Student: The target is a DUF2384 domain-containing protein from Roseomonas genomospecies 6.

Target sequence: MNDLVARARWWAEVQAAEDPNGRRAEDTLYAALAKEIERLRADLDALEAKRRAADEAGKTPFEINHIRWQKRKDELLREVATLPGHLVAAWLRDGKVFGVIAEDGETRVPAFQITKGKPHPLIGQLLQILRPRRSDWEIFSWFARPDTWTCRGRRPLELLDEDPAAVLDAARHHVEERWD

Starting binder: MKKYTKIKALIKYDPNTGKYDIRVKIYDEDGKSIQLDFDDVGPTKREALRFVLRFVREMEERFGVEVEVELFDLDDDDDDVRKIYDDIKNKDN

The predicted pose of the binder on its target:
Amino acid sequence: MNDLVARARWWAEVQAAEDPNGRRAEDTLYAALAKEIERLRADLDALEAKRRAADEAGKTPFEINHIRWQKRKDELLREVATLPGHLVAAWLRDGKVFGVIAEDGETRVPAFQITKGKPHPLIGQLLQILRPRRSDWEIFSWFARPDTWTCRGRRPLELLDEDPAAVLDAARHHVEERWD
Amino acid sequence: MKKYTKIKALIKYDPNTGKYDIRVKIYDEDGKSIQLDFDDVGPTKREALRFVLRFVREMEERFGVEVEVELFDLDDDDDDVRKIYDDIKNKDN
Repeated sequence: MNDLVARARWWAEVQAAEDPNGRRAEDTLYAALAKEIERLRADLDALEAKRRAADEAGKTPFEINHIRWQKRKDELLREVATLPGHLVAAWLRDGKVFGVIAEDGETRVPAFQITKGKPHPLIGQLLQILRPRRSDWEIFSWFARPDTWTCRGRRPLELLDEDPAAVLDAARHHVEERWD
Repeated sequence: MKKYTKIKALIKYDPNTGKYDIRVKIYDEDGKSIQLDFDDVGPTKREALRFVLRFVREMEERFGVEVEVELFDLDDDDDDVRKIYDDIKNKDN
């Protein structure tokens, strides 16, 4: 996803360099827009941190883990498209895709696993690496989380076609993370 | 009732958020483990280690035993994390 602030600033600089008199107001407008977006993002971040602190006040680490995990599950289902599990039951049984059990008891299958009407061939390999150490909800979360060290700040789900070797390496690193 | 004997805690800085994440492995007496992940626990190493201390104290209180704690830092020397952790522990008493 592109950074709108960086794009607005780039356009402000381009326009100022080409027509300083006629584009001074437009350049000022783009720079002001970028600054306002940054301010709004900072305000939203502060509000979210304040809400998180309130939700977690007086809670034990186990309770905080539960609260954050419930919020993460809701976020994943909201932001990543899924299919009803019954539509792909054979692939679920055969380990060609994974699904998560939602609060309503229904299996939801993240749609990124399916490409051109069939399971992406890498998914089975990734599940063999990940499932011994991770639940299907943790696997879903891992696919959707940017990883600076192994995926260049991209989410593994974004790289399945673009850089499958990086995704495999990231999965191995995720479960074999060395702590010594 | 299970008894837990050891905790391994890893702290790691996430440059995407500017915050520390924590990974915790909890071992039972049979050597089996579970892992808990806590993202975004604070902007400093000290705050992350304070969170680990709270976790360890909760485990000791809940299960009535002292657990062995090993600390790891992906970005720095493990000896530094132990020193900071022990300092926090001593000042809280």

Tutor: All structures and binding changes here are computed predictions, not laboratory measurements.

Student: Does R23→Y/F38→W/V41→W/F55→Y in the binder favour or disfavour binding?

Tutor: It disfavours predicted binding, so the start remains the running best. The binder's R23 lies against target W179, F38 against P61 and N65, and F55 against P61 and F62, while V41 grazes R68. The mutant has no reliable placement. The added bulk may crowd the interface, but no single swap can be blamed.

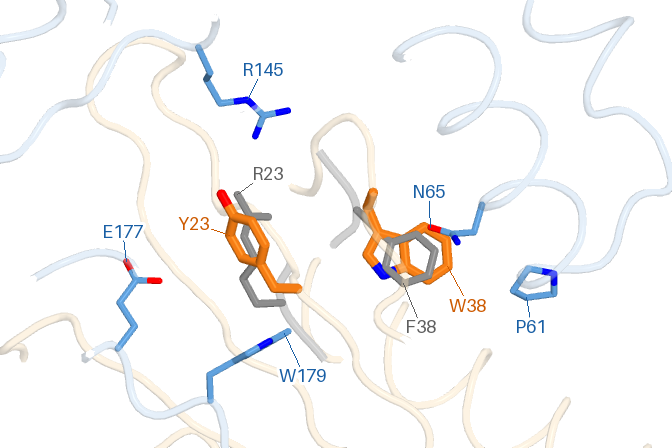
Binder swaps F38→W and R23→Y with target P61, N65, R145, E177 and W179, showing old side chains in gray, new ones in orange and target residues in blue. These views use one predicted model apiece and draw its polar contacts as dashes; the description keeps to bonds found in a majority of the models.

Student: Good or bad for binding: A9→W?

Tutor: Bad, in the prediction. A9, on the binder's first strand, only brushes target W179, and the mutant cannot be placed with confidence. Perhaps tryptophan is too large here, though the contacts don't settle it.

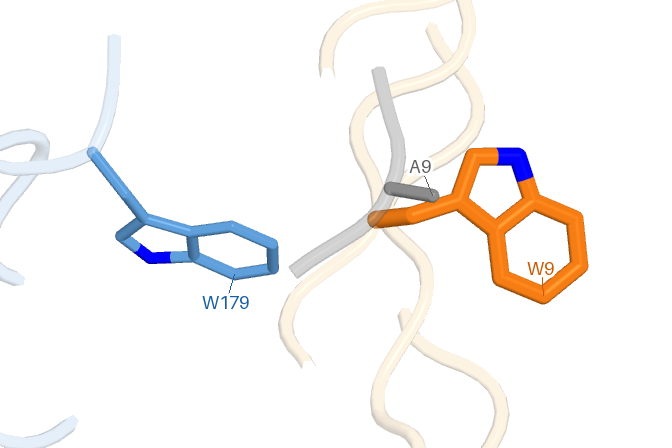
Binder swap A9→W beside target W179.

Student: Is D37→N bad news for binding?

Tutor: Yes, the model says so. D37, on the binder's third strand, makes only slight contact with target N65, yet the mutant's position becomes uncertain. The negative charge may matter near this arginine-rich surface.

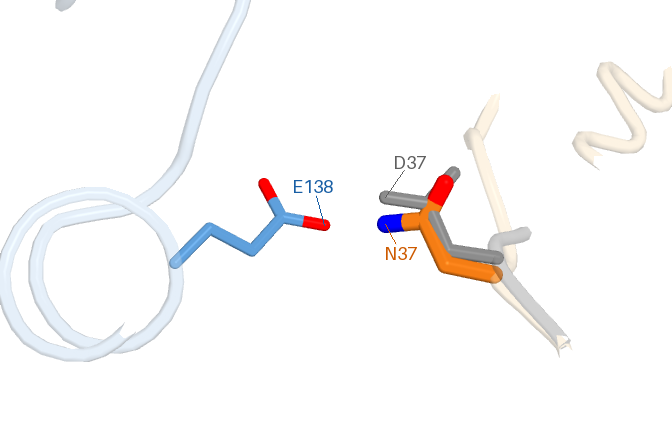
Binder swap D37→N with target E138.

Student: Would K25→V make binding worse or better?

Tutor: Better, as modelled, and this becomes the running best. Both side chains rest on target W179 from the second strand, but valine suits a strand and brings no charge to the ring. The binder also shifts: S33 hydrogen-bonds to target R133, Q35 meets R134, and D39 trades its salt bridge with R145 for one with R52. Binder P15 and L36 lose contacts, so the gain may reflect the whole rearrangement.

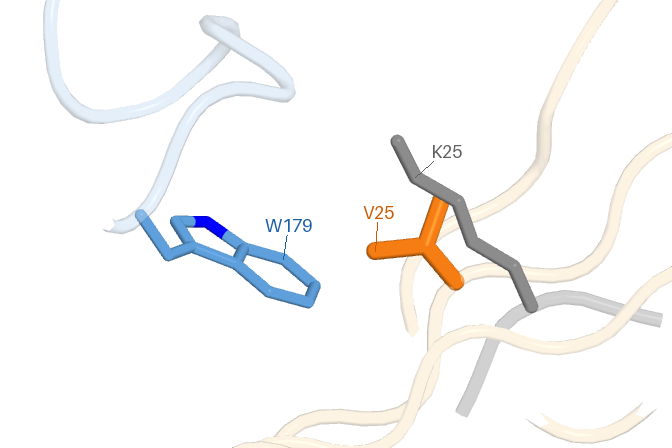
Binder swap K25→V beside target W179.

Student: Does Q35→M favour binding?

Tutor: It favours it in the prediction and is carried forward. On the third strand, glutamine hydrogen-bonds to target R134. Methionine gives up that bond but lies along R134, V175 and E177, probably suiting their nonpolar parts. Binder R23 also gains hydrogen bonds to target H174 and the H173 backbone.

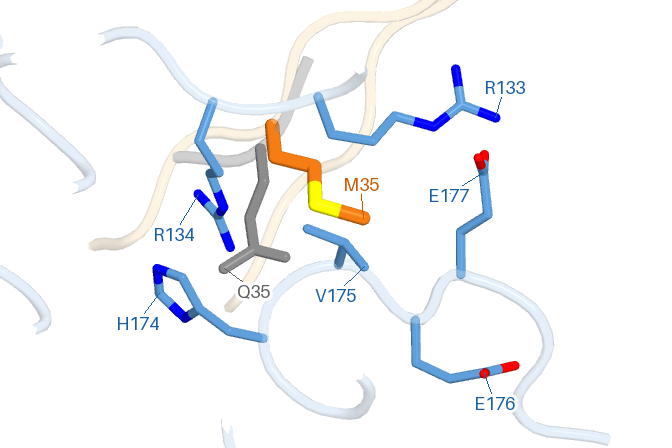
Binder swap Q35→M among target R133, R134, H174, V175, E176 and E177.

Student: Is N16→L/M59→L/L74→K/D78→N good or bad?

Tutor: Good for predicted binding, and all four join the running best. In a binder loop, N16 by now only skims target T148, whereas leucine settles against P146 and T148. Binder positions 59 and 74 keep their contacts with target F62 and W149 respectively, and position 78 drops a faint one with W179. The new loop packing could outweigh the hydrogen bonds lost by binder E58, but no swap is tested alone.

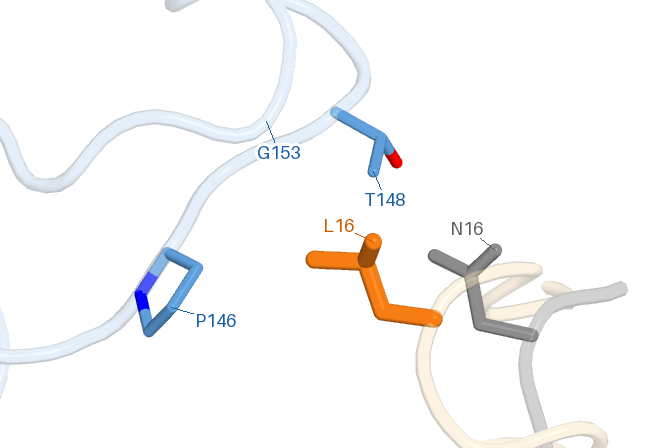
Binder swap N16→L with target P146, T148 and G153.

Student: Is D14→N/R23→Y/L36→F bad news?

Tutor: No, it's predicted to be good news, and it becomes the running best. Binder R23 hydrogen-bonds to target H173 and H174 but sits near the like charge of R134. Tyrosine gives up those bonds, removes the repulsion and lies against both W149 and W179. Binder F36 adds target N65 to leucine's contact with F62, while position 14 still just grazes T148. Binder L10 also gains W149. The credit belongs to the set, and R23→Y evidently fares differently here than in the first mutant.

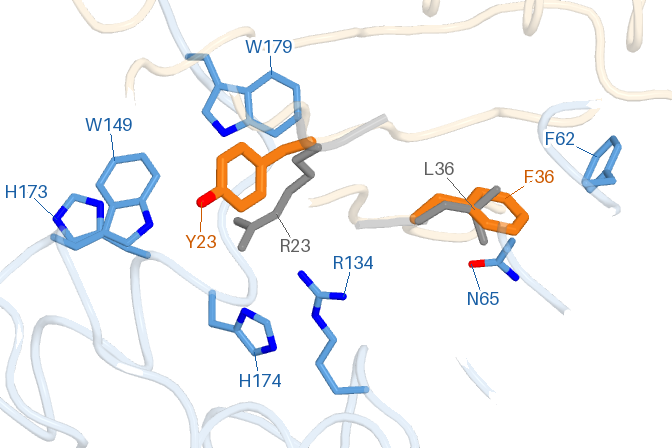
Binder swaps R23→Y and L36→F with target F62, N65, R134, W149, H173, H174 and W179.

Student: Would L59→K leave binding worse or better?

Tutor: Much worse, by the prediction. L59, on the binder's first helix, presses against target F62, and with lysine no dependable arrangement emerges. Methionine and leucine both make that contact, which suggests the spot needs an uncharged, oily side chain.

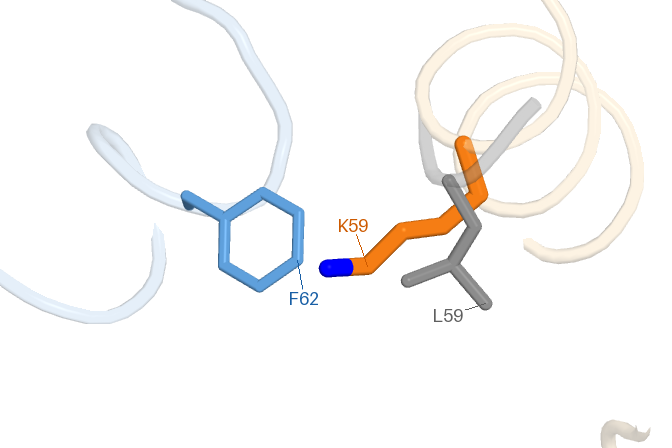
Binder swap L59→K beside target F62.

Student: Does D39→A/R54→K/R62→Q favour or disfavour binding?

Tutor: It strongly disfavours computed binding. Binder A39 keeps the backbone hydrogen bond to target R68, and binder Q62 still touches target F62. Binder K54 stays on P61 but lacks arginine's hydrogen bond to the target's K59 backbone. Binder L10 and Y23 also lose W149, and M35 loses R133. These losses may add up, though their source is unclear.

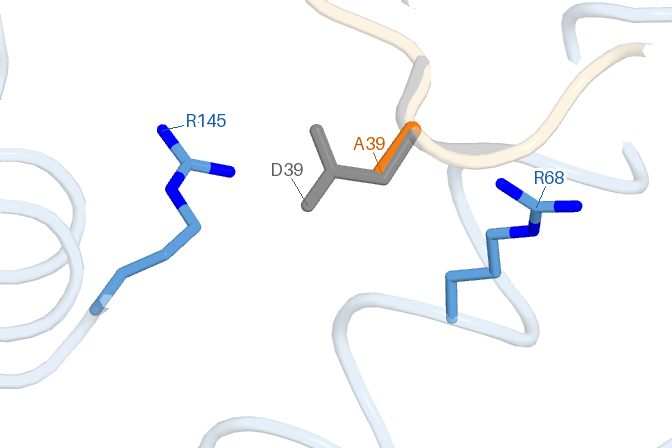
Binder swap D39→A with target R68 and R145.

Student: Good or bad: K12→H/F51→M/E58→L/F72→L?

Tutor: Very bad, as predicted, with no trustworthy placement. All four original residues make contacts: binder K12 with target T148 and W149, F51 with P61 and I64, E58 with T60 and F62, and F72 with W179 and D180. Removing two rings and changing two hydrogen-bonding side chains probably disturbs too much at once.

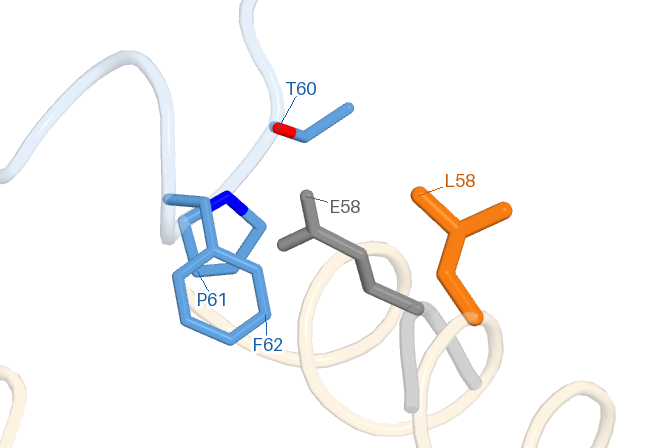
Binder swap E58→L, laid onto the earlier design's pose, with target T60, P61 and F62.

Student: Is K12→E/F36→M/F55→W bad news for the binder?

Tutor: Yes, very bad news for predicted binding. Binder E12 still hydrogen-bonds to target T148 but loses lysine's contact with W149. M36 has no stable contact where phenylalanine meets target F62 and N65, while W55 keeps P61 and F62. Binder L10 leaves W149 too. Thinner packing on both target patches may explain it, despite new contacts from binder L16 and Y23.

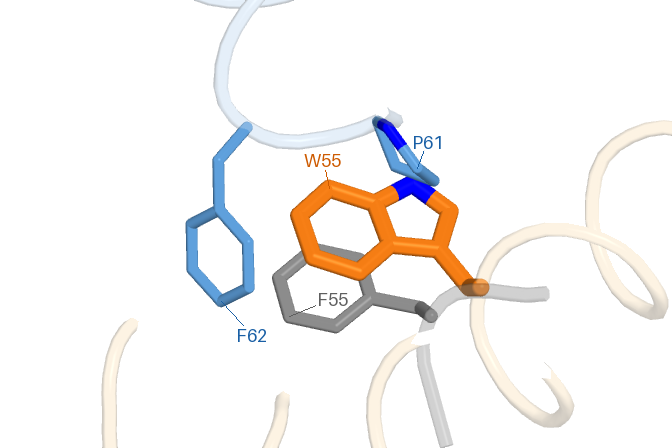
Binder swap F55→W with target P61 and F62.

Student: Would L10→F make it worse or better?

Tutor: Far worse, in the model. From the first strand, leucine touches both target W149 and W179, whereas phenylalanine touches only W179. Binder K12 and Y23 also come off W149, and K8 loses its hydrogen bond to the E177 backbone. The rigid ring probably disrupts a close fit.

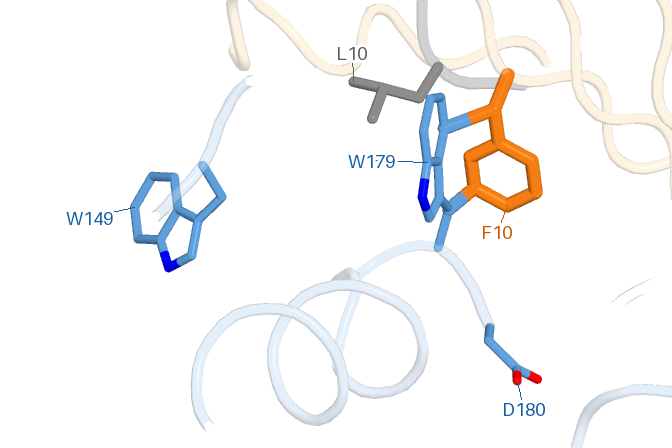
Binder swap L10→F with target W149, W179 and D180.

Student: Does Y23→I favour or disfavour binding?

Tutor: It heavily disfavours predicted binding. Tyrosine spans target W149 and W179, but isoleucine reaches only W179. Binder L10 loses W149 as well, and K8 and K12 lose hydrogen bonds. New contacts from binder P15, L16 and I26 don't compensate. The ring's reach seems to matter more than being hydrophobic.

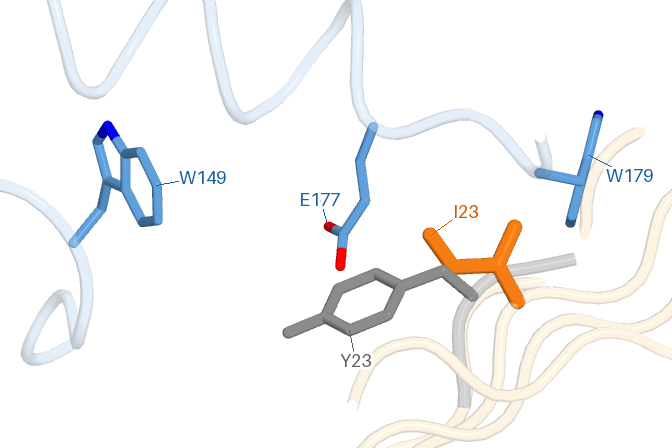
Binder swap Y23→I with target W149, E177 and W179.

Student: And M35→W, good or bad?

Tutor: Bad, according to the prediction. Tryptophan keeps methionine's contacts with target R134 and V175, loses R133, and adds E176, E177 and W179. Meanwhile binder V25 loses E177, R54 loses P61, and E58 loses its hydrogen bond to T60. The larger ring may gain local contact by nudging the rest of the binder out of place.

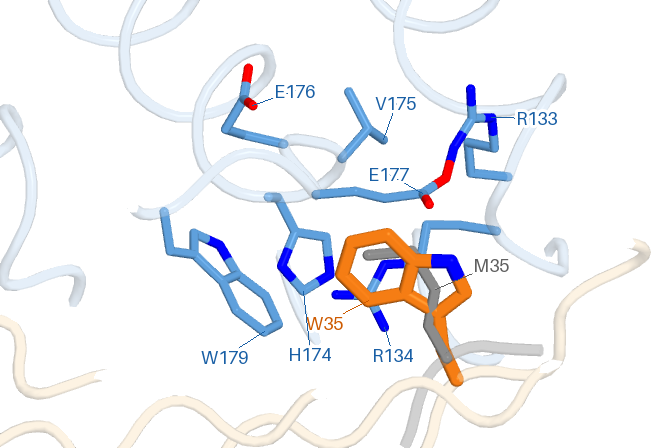
Binder swap M35→W among target R133, R134, H174, V175, E176, E177 and W179.

Student: Is D39→E bad news?

Tutor: No, it's predicted to be neither good nor bad, and the running best keeps D39. Both hydrogen-bond to target R68 through the backbone, and the longer glutamate adds a salt bridge to R145. That brings no clear gain, possibly because pairing flexible charges costs about as much as it returns.

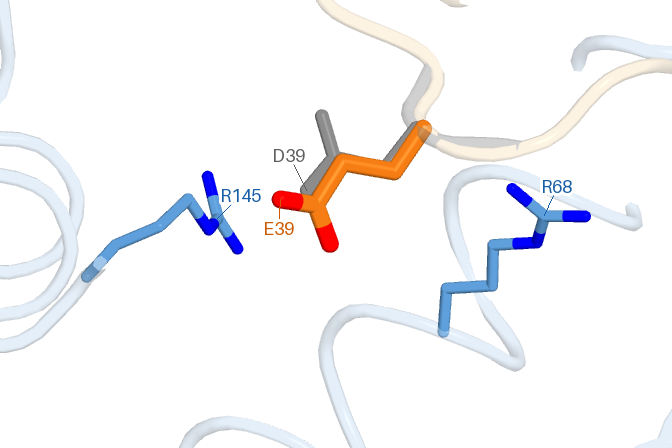
Binder swap D39→E with target R68 and R145.

Student: Would E58→P make binding worse or better?

Tutor: Much worse, as computed, and the mutant has no convincing position on the target. Binder E58 lies against target T60 and F62, hydrogen-bonding to T60 and the F62 backbone. Proline cannot make those side-chain bonds and probably distorts the binder's first helix too.

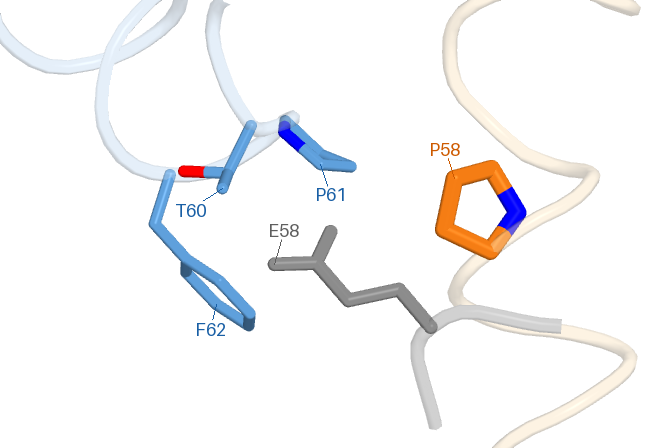
Binder swap E58→P with target T60, P61 and F62.

Student: Does M35→W/F38→H/F55→S favour binding?

Tutor: It disfavours modelled binding. Binder W35 again spreads further than methionine, here hydrogen-bonding to the target's R133 backbone. H38 bonds to the P61 backbone but loses phenylalanine's contact with N65, and S55 hardly reaches P61 and F62, which F55 covers. Binder Y23 also loses W149. Since M35→W alone is already unfavourable, the other two swaps' share is uncertain.

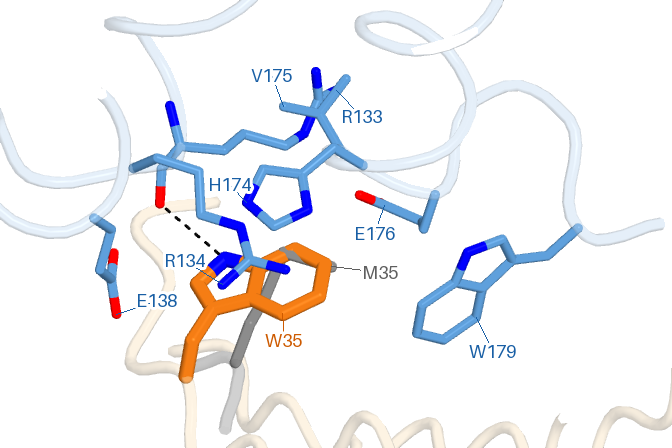
Binder swap M35→W with target R133, R134, E138, H174, V175, E176 and W179.

Student: Good or bad for binding: L10→R/D40→R/F55→Y/R62→L?

Tutor: Very bad, in the prediction, and no reliable complex forms. Binder L10 sits against the two target tryptophans, D40 forms a salt bridge with R52, and F55 and R62 both touch target F62. Arginine at 10 would put charge into a nonpolar cluster, and at 40 it would turn attraction into repulsion. Both are plausible causes, but neither is isolated.

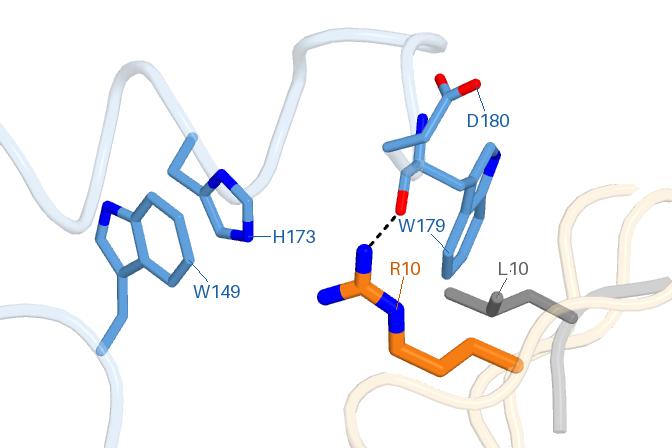
Binder swap L10→R with target W149, H173, W179 and D180.

Student: Which design is best overall?

Tutor: The one carrying D14→N/N16→L/R23→Y/K25→V/Q35→M/L36→F/M59→L/L74→K/D78→N. Its predicted binding is far better than the start's, and its interface is modelled with confidence.

Final binder: MKKYTKIKALIKYNPLTGKYDIYVVIYDEDGKSIMFDFDDVGPTKREALRFVLRFVRELEERFGVEVEVELFDKDDDNDDVRKIYDDIKNKDN

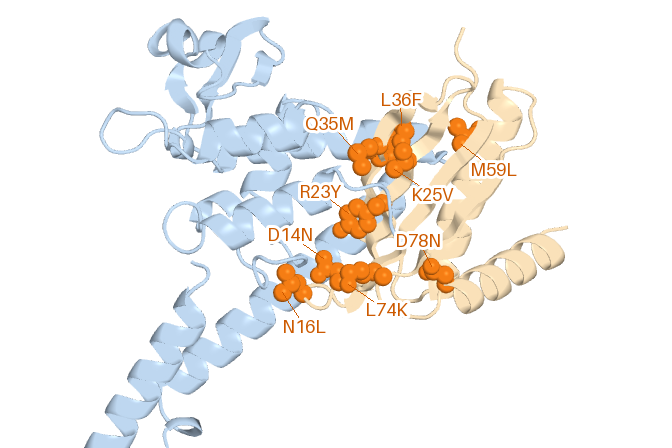
The final complex, with the target pale blue, the binder pale orange and side chains that differ from the start as orange spheres.

Student: What does this target want from a binder?

Tutor: The predictions favour covering two hydrophobic patches. Target W149 and W179 take leucine at binder position 10 and tyrosine at 23, each touching both rings, with valine at 25 and phenylalanine at 72 on W179. The target's P61, F62, I64 and N65 patch takes binder phenylalanines at 36, 38, 51 and 55 and leucine at 59, though only 59 is probed alone. A flexible methionine at 35 suits target R133, R134 and V175.

Around these, the favoured design keeps polar partners: binder D37 with target R134 and R145, D40 with R52, E58 with T60, K12 with T148, and R54 with the K59 backbone.

The predictions argue against bulky rings at binder positions 9, 10 and 35, isoleucine at 23, asparagine at 37, proline at 58 and lysine at 59. An extra contact or salt bridge need not help, and the favoured design keeps both patches engaged together.